Client: The target is a HIT-family protein from Hyphomicrobiales, possibly a single domain of it. Its sequence: MVHETYSRADVLRLIDNSDERHFLAELETGIVTLSRNRQYFKGYCFFSAKRKARELHDLPSEIRSKHLMEMALVAEAVQLAFGAKKMNVAFFGNAFAHVHWNIIPRYGTDPLPEDSIWTLDRKLIESHFLPEPEFSEVKATLRDVLLKLCERDRIPVSFS
The binder to improve is a nanobody of 125 residues, numbered here straight along the chain rather than by an antibody scheme. Starting sequence: QVQLQESGGGLVQPGGSLRLSCAASGLTSDILAMGWFRQAPGKEREFVAMIWWYTGITDYADSVKGRFTISRDNGKNTVYLQMDSLKPEDTAVYYCAALVLARDSGGRWRLTYSWGQGTQVTVSS

Predicted complex (target, then binder):
Amino acid sequence: MVHETYSRADVLRLIDNSDERHFLAELETGIVTLSRNRQYFKGYCFFSAKRKARELHDLPSEIRSKHLMEMALVAEAVQLAFGAKKMNVAFFGNAFAHVHWNIIPRYGTDPLPEDSIWTLDRKLIESHFLPEPEFSEVKATLRDVLLKLCERDRIPVSFS
Amino acid sequence: QVQLQESGGGLVQPGGSLRLSCAASGLTSDILAMGWFRQAPGKEREFVAMIWWYTGITDYADSVKGRFTISRDNGKNTVYLQMDSLKPEDTAVYYCAALVLARDSGGRWRLTYSWGQGTQVTVSS
């Protein structure tokens, strides 16, 4: 039986209408990408399963377990890199029904810091881009922390 | 290894001000945040203030909010604690701390604090 997977290019295009500039890392079960336009929440990224699945419980048990561990590790990396007071992690999939995680750092200074970001105007959420050199600095910082955590937990990671 | 050197402690009257400095050296690329803890005689070491290295986000203990300000020097691995409106209960040894993600002696990455040797702050008439 052949298992279907998404390519990196597909993940970038389908999840966030983005390209290779926003690729951060490839782990065993998923792709980490920096959100193109949600950077009011600096460090907001996606973690998307490589194995095609509509629902989390559609992932085969072994892959699902690794995927959840990797998702949690990506969230930890974002928090440590940027000092988020809280991490919000969510999969909805109504618009694109493939397993992917919004990994959202929350800061005490963001609007309505005690509420879901989905109570904010969507245009506000999706209108914040990182200019250079900050874009490159955020990528480098997150990659450095992610590398160290992946080595700690013996999880394979590639940045190329 | 990250090495931390504090300076700026001393004796000051209630209501006065002091500015502490902490310079980091060594493997400073492993630093995620830097800040200050303090320890009064007979008490446990307690958090005072922290600044996250890349975002500049700050955090403070409730007991010092509005009186103390943490900052960092652009281009240097130095943080400062400006202490205003000092009270006798602020008397303590102040320790610089760096939160680092670094290898331990067994080769495992660990999240840990590196500590300075401390500087005495005394608030007394």
How does it sit?

Consultant: Everything here is computed, structures and outcomes alike; nobody has made or tested any of these binders. In the model, all three CDR loops lie across helices of the target and the loops beside them. From CDR1, the binder's Asp30 forms a salt bridge with target Lys148, and Leu32 rests on target Leu80. From CDR2, Trp52 covers Leu80 and Gly83, Tyr54 meets Thr141, Thr55 hydrogen-bonds to the backbone of Phe82, and Ile57 lies against Tyr107. From CDR3, Leu101 sits on Lys148 and Leu149, Arg103 pairs with Glu151, and Trp109 reaches Lys148, Glu151 and Arg152. Arg108 is uncomfortably near target Arg154, another positive charge.

Client: Start with CDR1. What does Leu32Asp do?

Consultant: Leu32 gives the binder a greasy contact with target Leu80. The swap ranks far worse, so the starting design remains the current lead. Asp32 has no reliably modelled placement. A likely reason is that a negative charge is a poor partner for a greasy leucine.

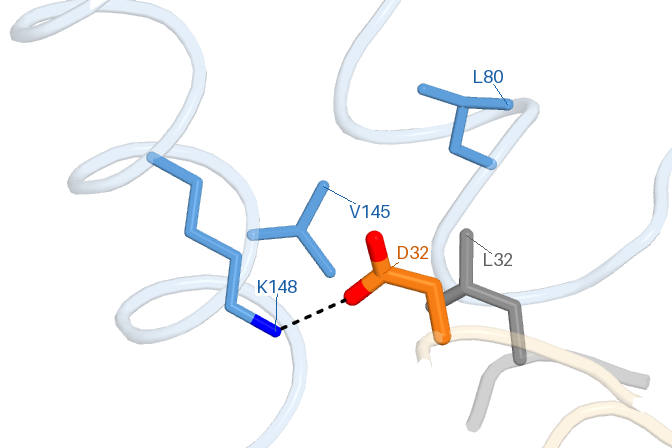
Leu32Asp in CDR1, old side chain gray and new one orange, with target Leu80, Val145 and Lys148 in blue. Here and below, any dashes link polar atoms that lie close in one sampled model; the text counts only contacts that most of the models share.

Client: Now a double swap in CDR2, Tyr54Leu/Ile57Val. Tyr54 touches Thr141 and Ile57 touches Tyr107. What happens?

Consultant: Computed binding goes up by a large margin, and Leu54 and Val57 both carry forward in the new current lead. Leu54 now nestles among Phe82, Glu137, Val138 and Thr141, while Val57 stays on Tyr107. Elsewhere, Trp52 gains a hydrogen bond to the backbone of Leu80 and Leu101 reaches Val145, though Asp30 now sits near the like-charged Asp144. Leu54's wider greasy contact may explain the gain, but the two swaps are not separated.

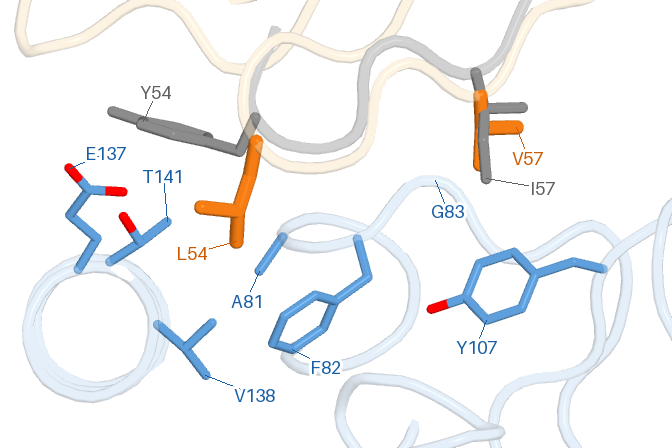
Tyr54Leu/Ile57Val beside target residues including Phe82, Tyr107, Val138 and Thr141.

Client: Leu99Lys, in CDR3?

Consultant: Leu99 has no steady contact with the target. The predicted effect is close to nil, and the current lead stands. Lys99 touches nothing steadily either, which fits a position where side-chain chemistry matters little to the interface.

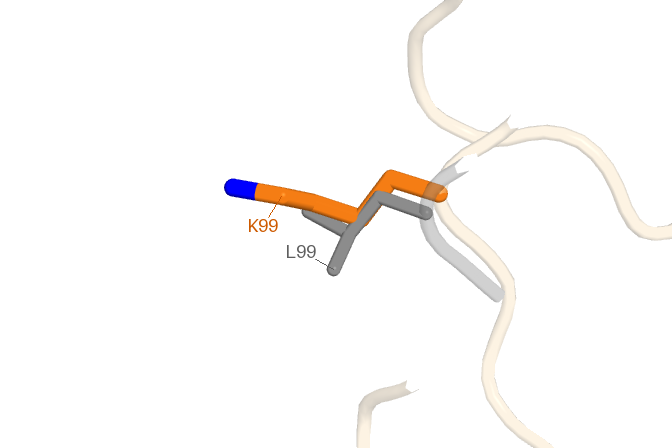
Leu99Lys in CDR3, with no target residue near enough to be drawn.

Client: Back to CDR2 with Trp52Asn/Leu54Val. Trp52 covers Phe82 and Gly83 and bonds to the backbone of Leu80; Leu54 fills the patch around Val138.

Consultant: This design ranks worse and is dropped. Asn52 still touches Phe82 and hydrogen-bonds to the backbone of Ala81 and Phe82, and Val54 keeps all of Leu54's partners. However, Thr55 loses its side-chain bond to Phe82's backbone, and Leu101 loses Leu149. Both new side chains are smaller, which may weaken the packing, but the pair doesn't show which swap costs more.

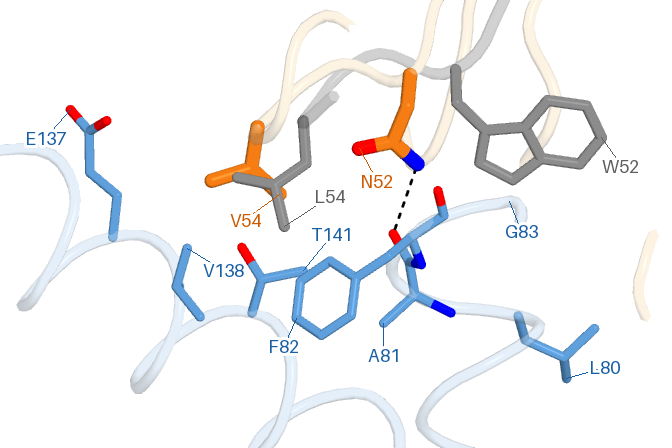
Trp52Asn/Leu54Val beside target residues including Leu80, Phe82, Gly83 and Val138.

Client: What about Ala102Gly, between Leu101 and Arg103?

Consultant: Ala102 makes no steady contact of its own. Even so, the calculation disfavors the swap, and the current lead is unchanged. Gly102 touches nothing either, and the one recorded shift, Asp30 no longer crowding Asp144, should if anything help. The contacts don't explain this result.

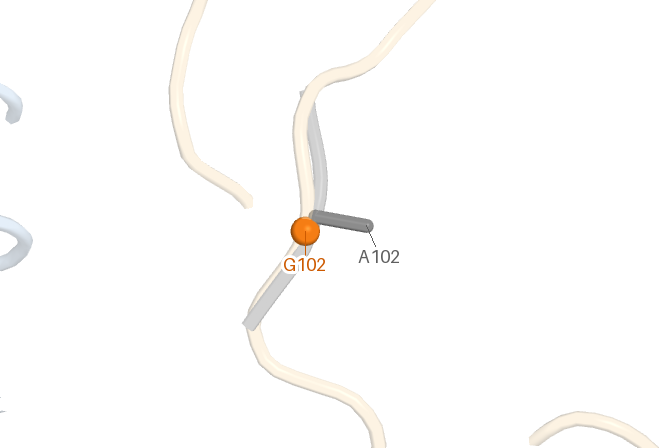
Ala102Gly in CDR3, with no target residue near enough to be drawn.

Client: Trp52Asn again, this time joined by Arg108Pro?

Consultant: Trp52 has the contacts already described, and Arg108 sits near the like-charged Arg154. The predicted effect is strongly negative, so neither swap is kept. Neither new residue has a dependable placement. Losing the large aromatic Trp52 is a plausible cause, but proline's share can't be told from this pair.

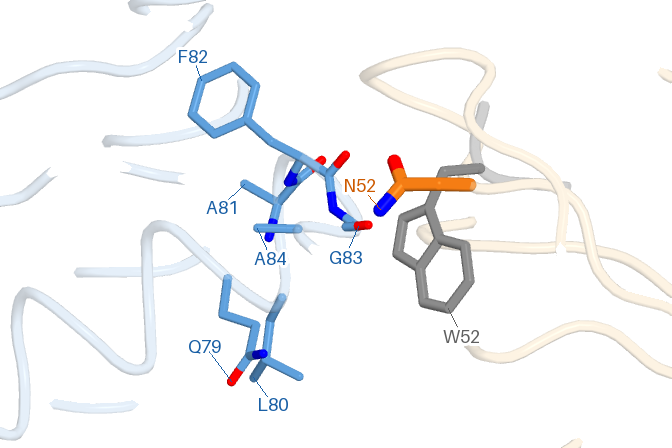
Trp52Asn from the double swap, laid onto the earlier design's pose, near target Leu80, Phe82 and Gly83.

Client: Would a gentler change do at that position, Trp52Tyr?

Consultant: It keeps an aromatic ring where Trp52 covers Phe82 and Gly83 and bonds to Leu80's backbone. The design ranks worse, and Trp52 stays. Tyr52 still covers Phe82 and Gly83 but loses the hydrogen bond to Leu80. That loss, along with the smaller ring, probably accounts for the drop.

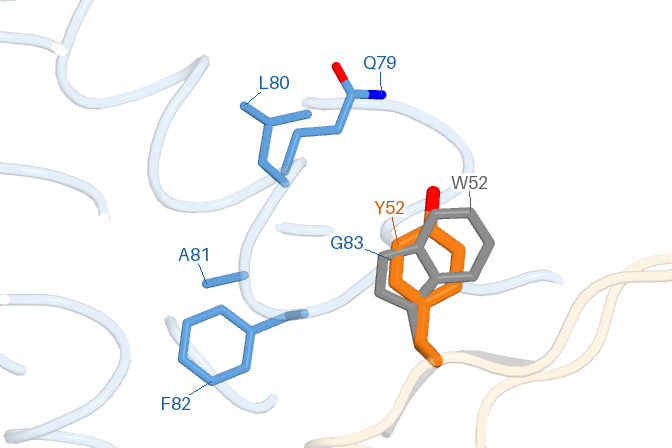
Trp52Tyr in CDR2 beside target Leu80, Phe82 and Gly83.

Client: Next, Leu54Thr/Leu101His. Leu54 sits on Phe82, Glu137, Val138 and Thr141; Leu101 on Val145, Lys148 and Leu149.

Consultant: Computed binding goes down sharply, and both leucines stay. The model can't settle either new side chain. Both swaps put a more polar group where a greasy one was, which likely suits these patches poorly, though the blame can't be divided.

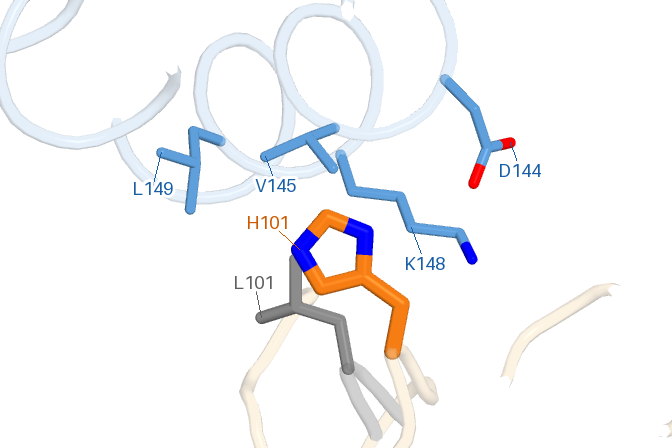
Leu101His from the double swap, laid onto the earlier design's pose, near target Val145, Lys148 and Leu149.

Client: And Trp52Asn entirely on its own?

Consultant: With Trp52's cover of Phe82 and Gly83 at stake, the lone swap is heavily disfavored by the calculation, and the current lead holds. Asn52 has no trustworthy placement. Asparagine is small and polar, so it probably can't replace the tryptophan's broad aromatic surface.

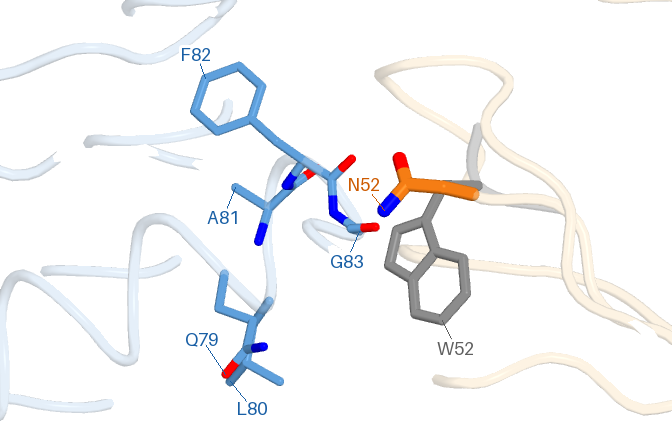
Trp52Asn alone, laid onto the earlier design's pose, near target Leu80, Ala81, Phe82 and Gly83.

Client: Leu54Val/Arg110Glu? As I understand it, Arg110 has no steady contact.

Consultant: Correct, whereas Leu54 has its four partners. The pair ranks about level with the current lead and isn't adopted. Val54 keeps Val138 and Thr141 but no longer reaches Phe82 or Glu137, Thr55 picks up Lys42, and Glu110 stays out of contact. Valine is shorter but still greasy, which may be why little changes.

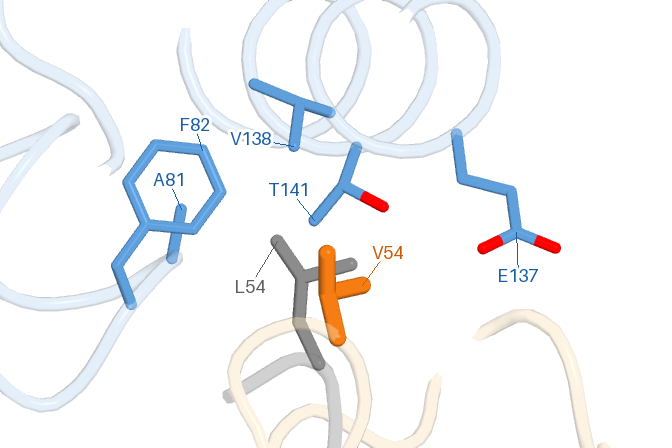
Leu54Val from the double swap, beside target Phe82, Glu137, Val138 and Thr141.

Client: Val57Arg, then. Val57 lies against Tyr107.

Consultant: The design ranks far worse, and Val57 remains. The binder settles in a different pose, where Arg57 touches Ala140, hydrogen-bonds to Thr141 and forms a salt bridge with Asp144. So the new contacts don't make up for the change. Arginine's size and charge probably don't fit the place valine held.

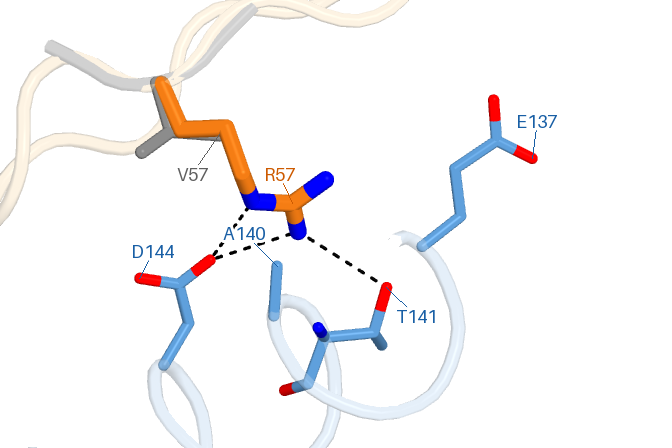
Val57Arg, with the old binder laid onto the new pose, beside target Ala140, Thr141 and Asp144.

Client: Trp52Asn once more, now paired with Leu99Lys?

Consultant: Trp52 has its usual contacts and Leu99 none. This time the prediction barely moves, and the current lead stays. Asn52 touches Phe82 and Gly83 and bonds to Ala81's backbone, while Lys99 remains free of the target. That sits awkwardly with the steep drop for Trp52Asn alone, and the contacts don't say why, so the cost of asparagine here is less certain than it looked.

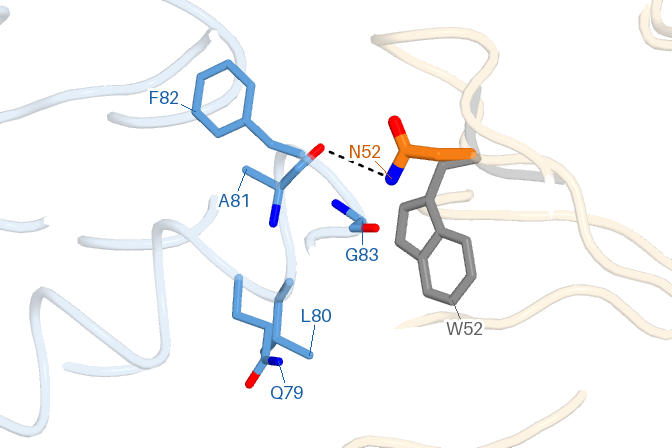
Trp52Asn from the double swap, beside target Ala81, Phe82 and Gly83.

Client: What of its neighbor, Trp53Lys?

Consultant: Trp53 makes no steady contact with the target. The swap ranks better, and Lys53 joins Leu54 and Val57 in the new current lead. Lys53 doesn't touch the target either, so the contacts offer no explanation for the gain.

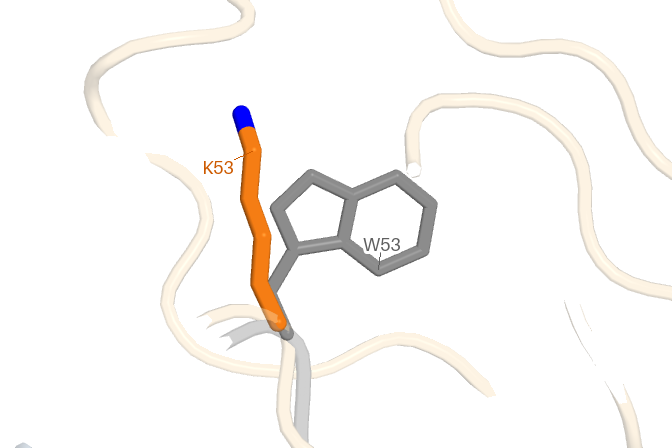
Trp53Lys in CDR2, with no target residue near enough to be drawn.

Client: On that lead, Leu54Asp/Arg103Lys? Arg103 holds the salt bridge with Glu151.

Consultant: And Leu54 holds the greasy patch. The predicted effect is negative, so both originals stay. Asp54 hydrogen-bonds to Thr141 and still touches Phe82, but loses Glu137 and Val138; Lys103 has no steady contact, despite keeping the positive charge. A charged group in a greasy patch is one likely cause, with the lost salt bridge another.

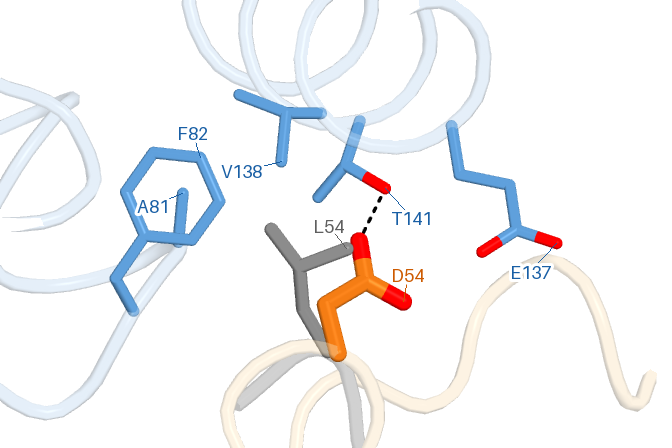
Leu54Asp from the double swap, beside target Phe82, Glu137, Val138 and Thr141.

Client: Leu54Tyr/Trp109Tyr, which brings back the original Tyr54? Trp109 touches Lys148 and bonds to Glu151.

Consultant: The calculation sees no real difference, and the current lead is kept. Tyr54 covers all four of Leu54's partners and adds a hydrogen bond to Val138's backbone, while Tyr109 rests on Lys148 and Glu151. Both newcomers are aromatic and sizeable, which may be why contact is preserved.

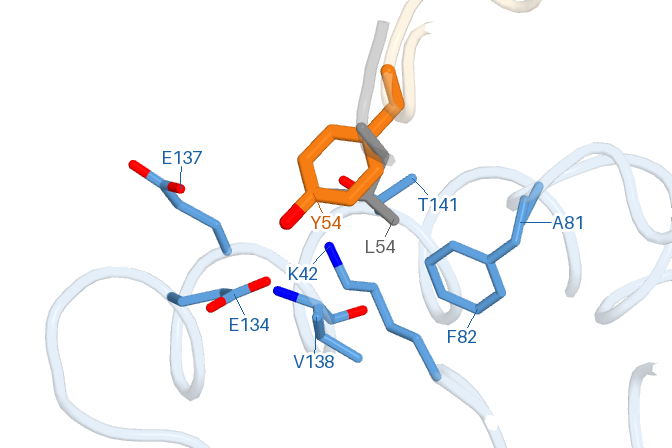
Leu54Tyr from the double swap, beside target Phe82, Glu137, Val138 and Thr141.

Client: And Leu54Asp by itself?

Consultant: Set against Leu54's greasy contacts, this one ranks far worse and is rejected. Asp54 again keeps Phe82 and Thr141, with a hydrogen bond to the latter, and loses Glu137 and Val138. One polar bond apparently doesn't repay putting a charge there.

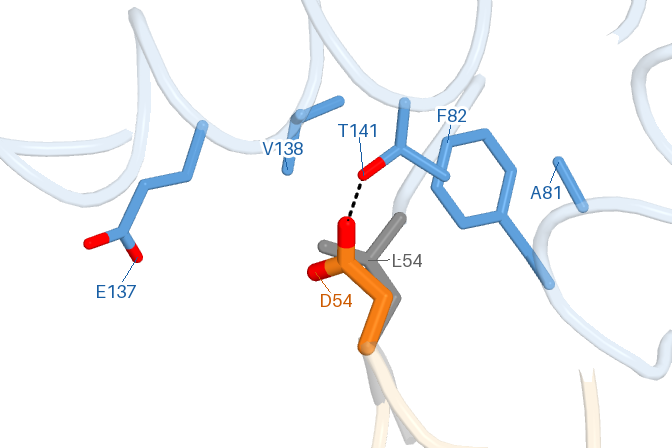
Leu54Asp alone, beside target Phe82, Glu137, Val138 and Thr141.

Client: That was the last swap. Where does it end?

Consultant: The best design is the start plus Tyr54Leu, Ile57Val and Trp53Lys. It ranks far better than the start, with moderate confidence in its modelled interface. Final sequence: QVQLQESGGGLVQPGGSLRLSCAASGLTSDILAMGWFRQAPGKEREFVAMIWKLTGVTDYADSVKGRFTISRDNGKNTVYLQMDSLKPEDTAVYYCAALVLARDSGGRWRLTYSWGQGTQVTVSS

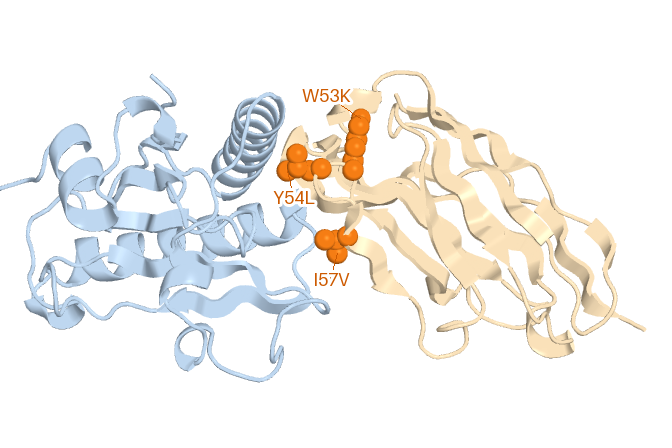
The whole final complex, target pale blue and binder pale orange, with the side chains that differ from the start as orange spheres.

Client: So what does this target want from a binder?

Consultant: The predictions favor a greasy core in CDR2 with charged and aromatic contacts around it. Position 54 wants a side chain that fills the patch by Phe82, Val138 and Thr141. Leucine serves well, and valine or tyrosine may do, though each was tried only alongside other swaps; aspartate is best avoided. Position 52 favors tryptophan over tyrosine, and asparagine looks risky despite one neutral pairing. Position 57 suits a small greasy residue against Tyr107, not arginine.

In CDR1, keep Leu32 greasy against Leu80, and keep Asp30 for its salt bridge with Lys148, although it was never varied. In CDR3, Leu101 and Arg103 look worth keeping for their contacts with the helix around Lys148 and Glu151, but their replacements were tested only in pairs. Position 109 seems to accept either large aromatic, again on paired evidence. Away from the contacts, position 99 tolerates lysine and position 53 favors it, yet Ala102 shows that a residue touching nothing can still matter to the prediction.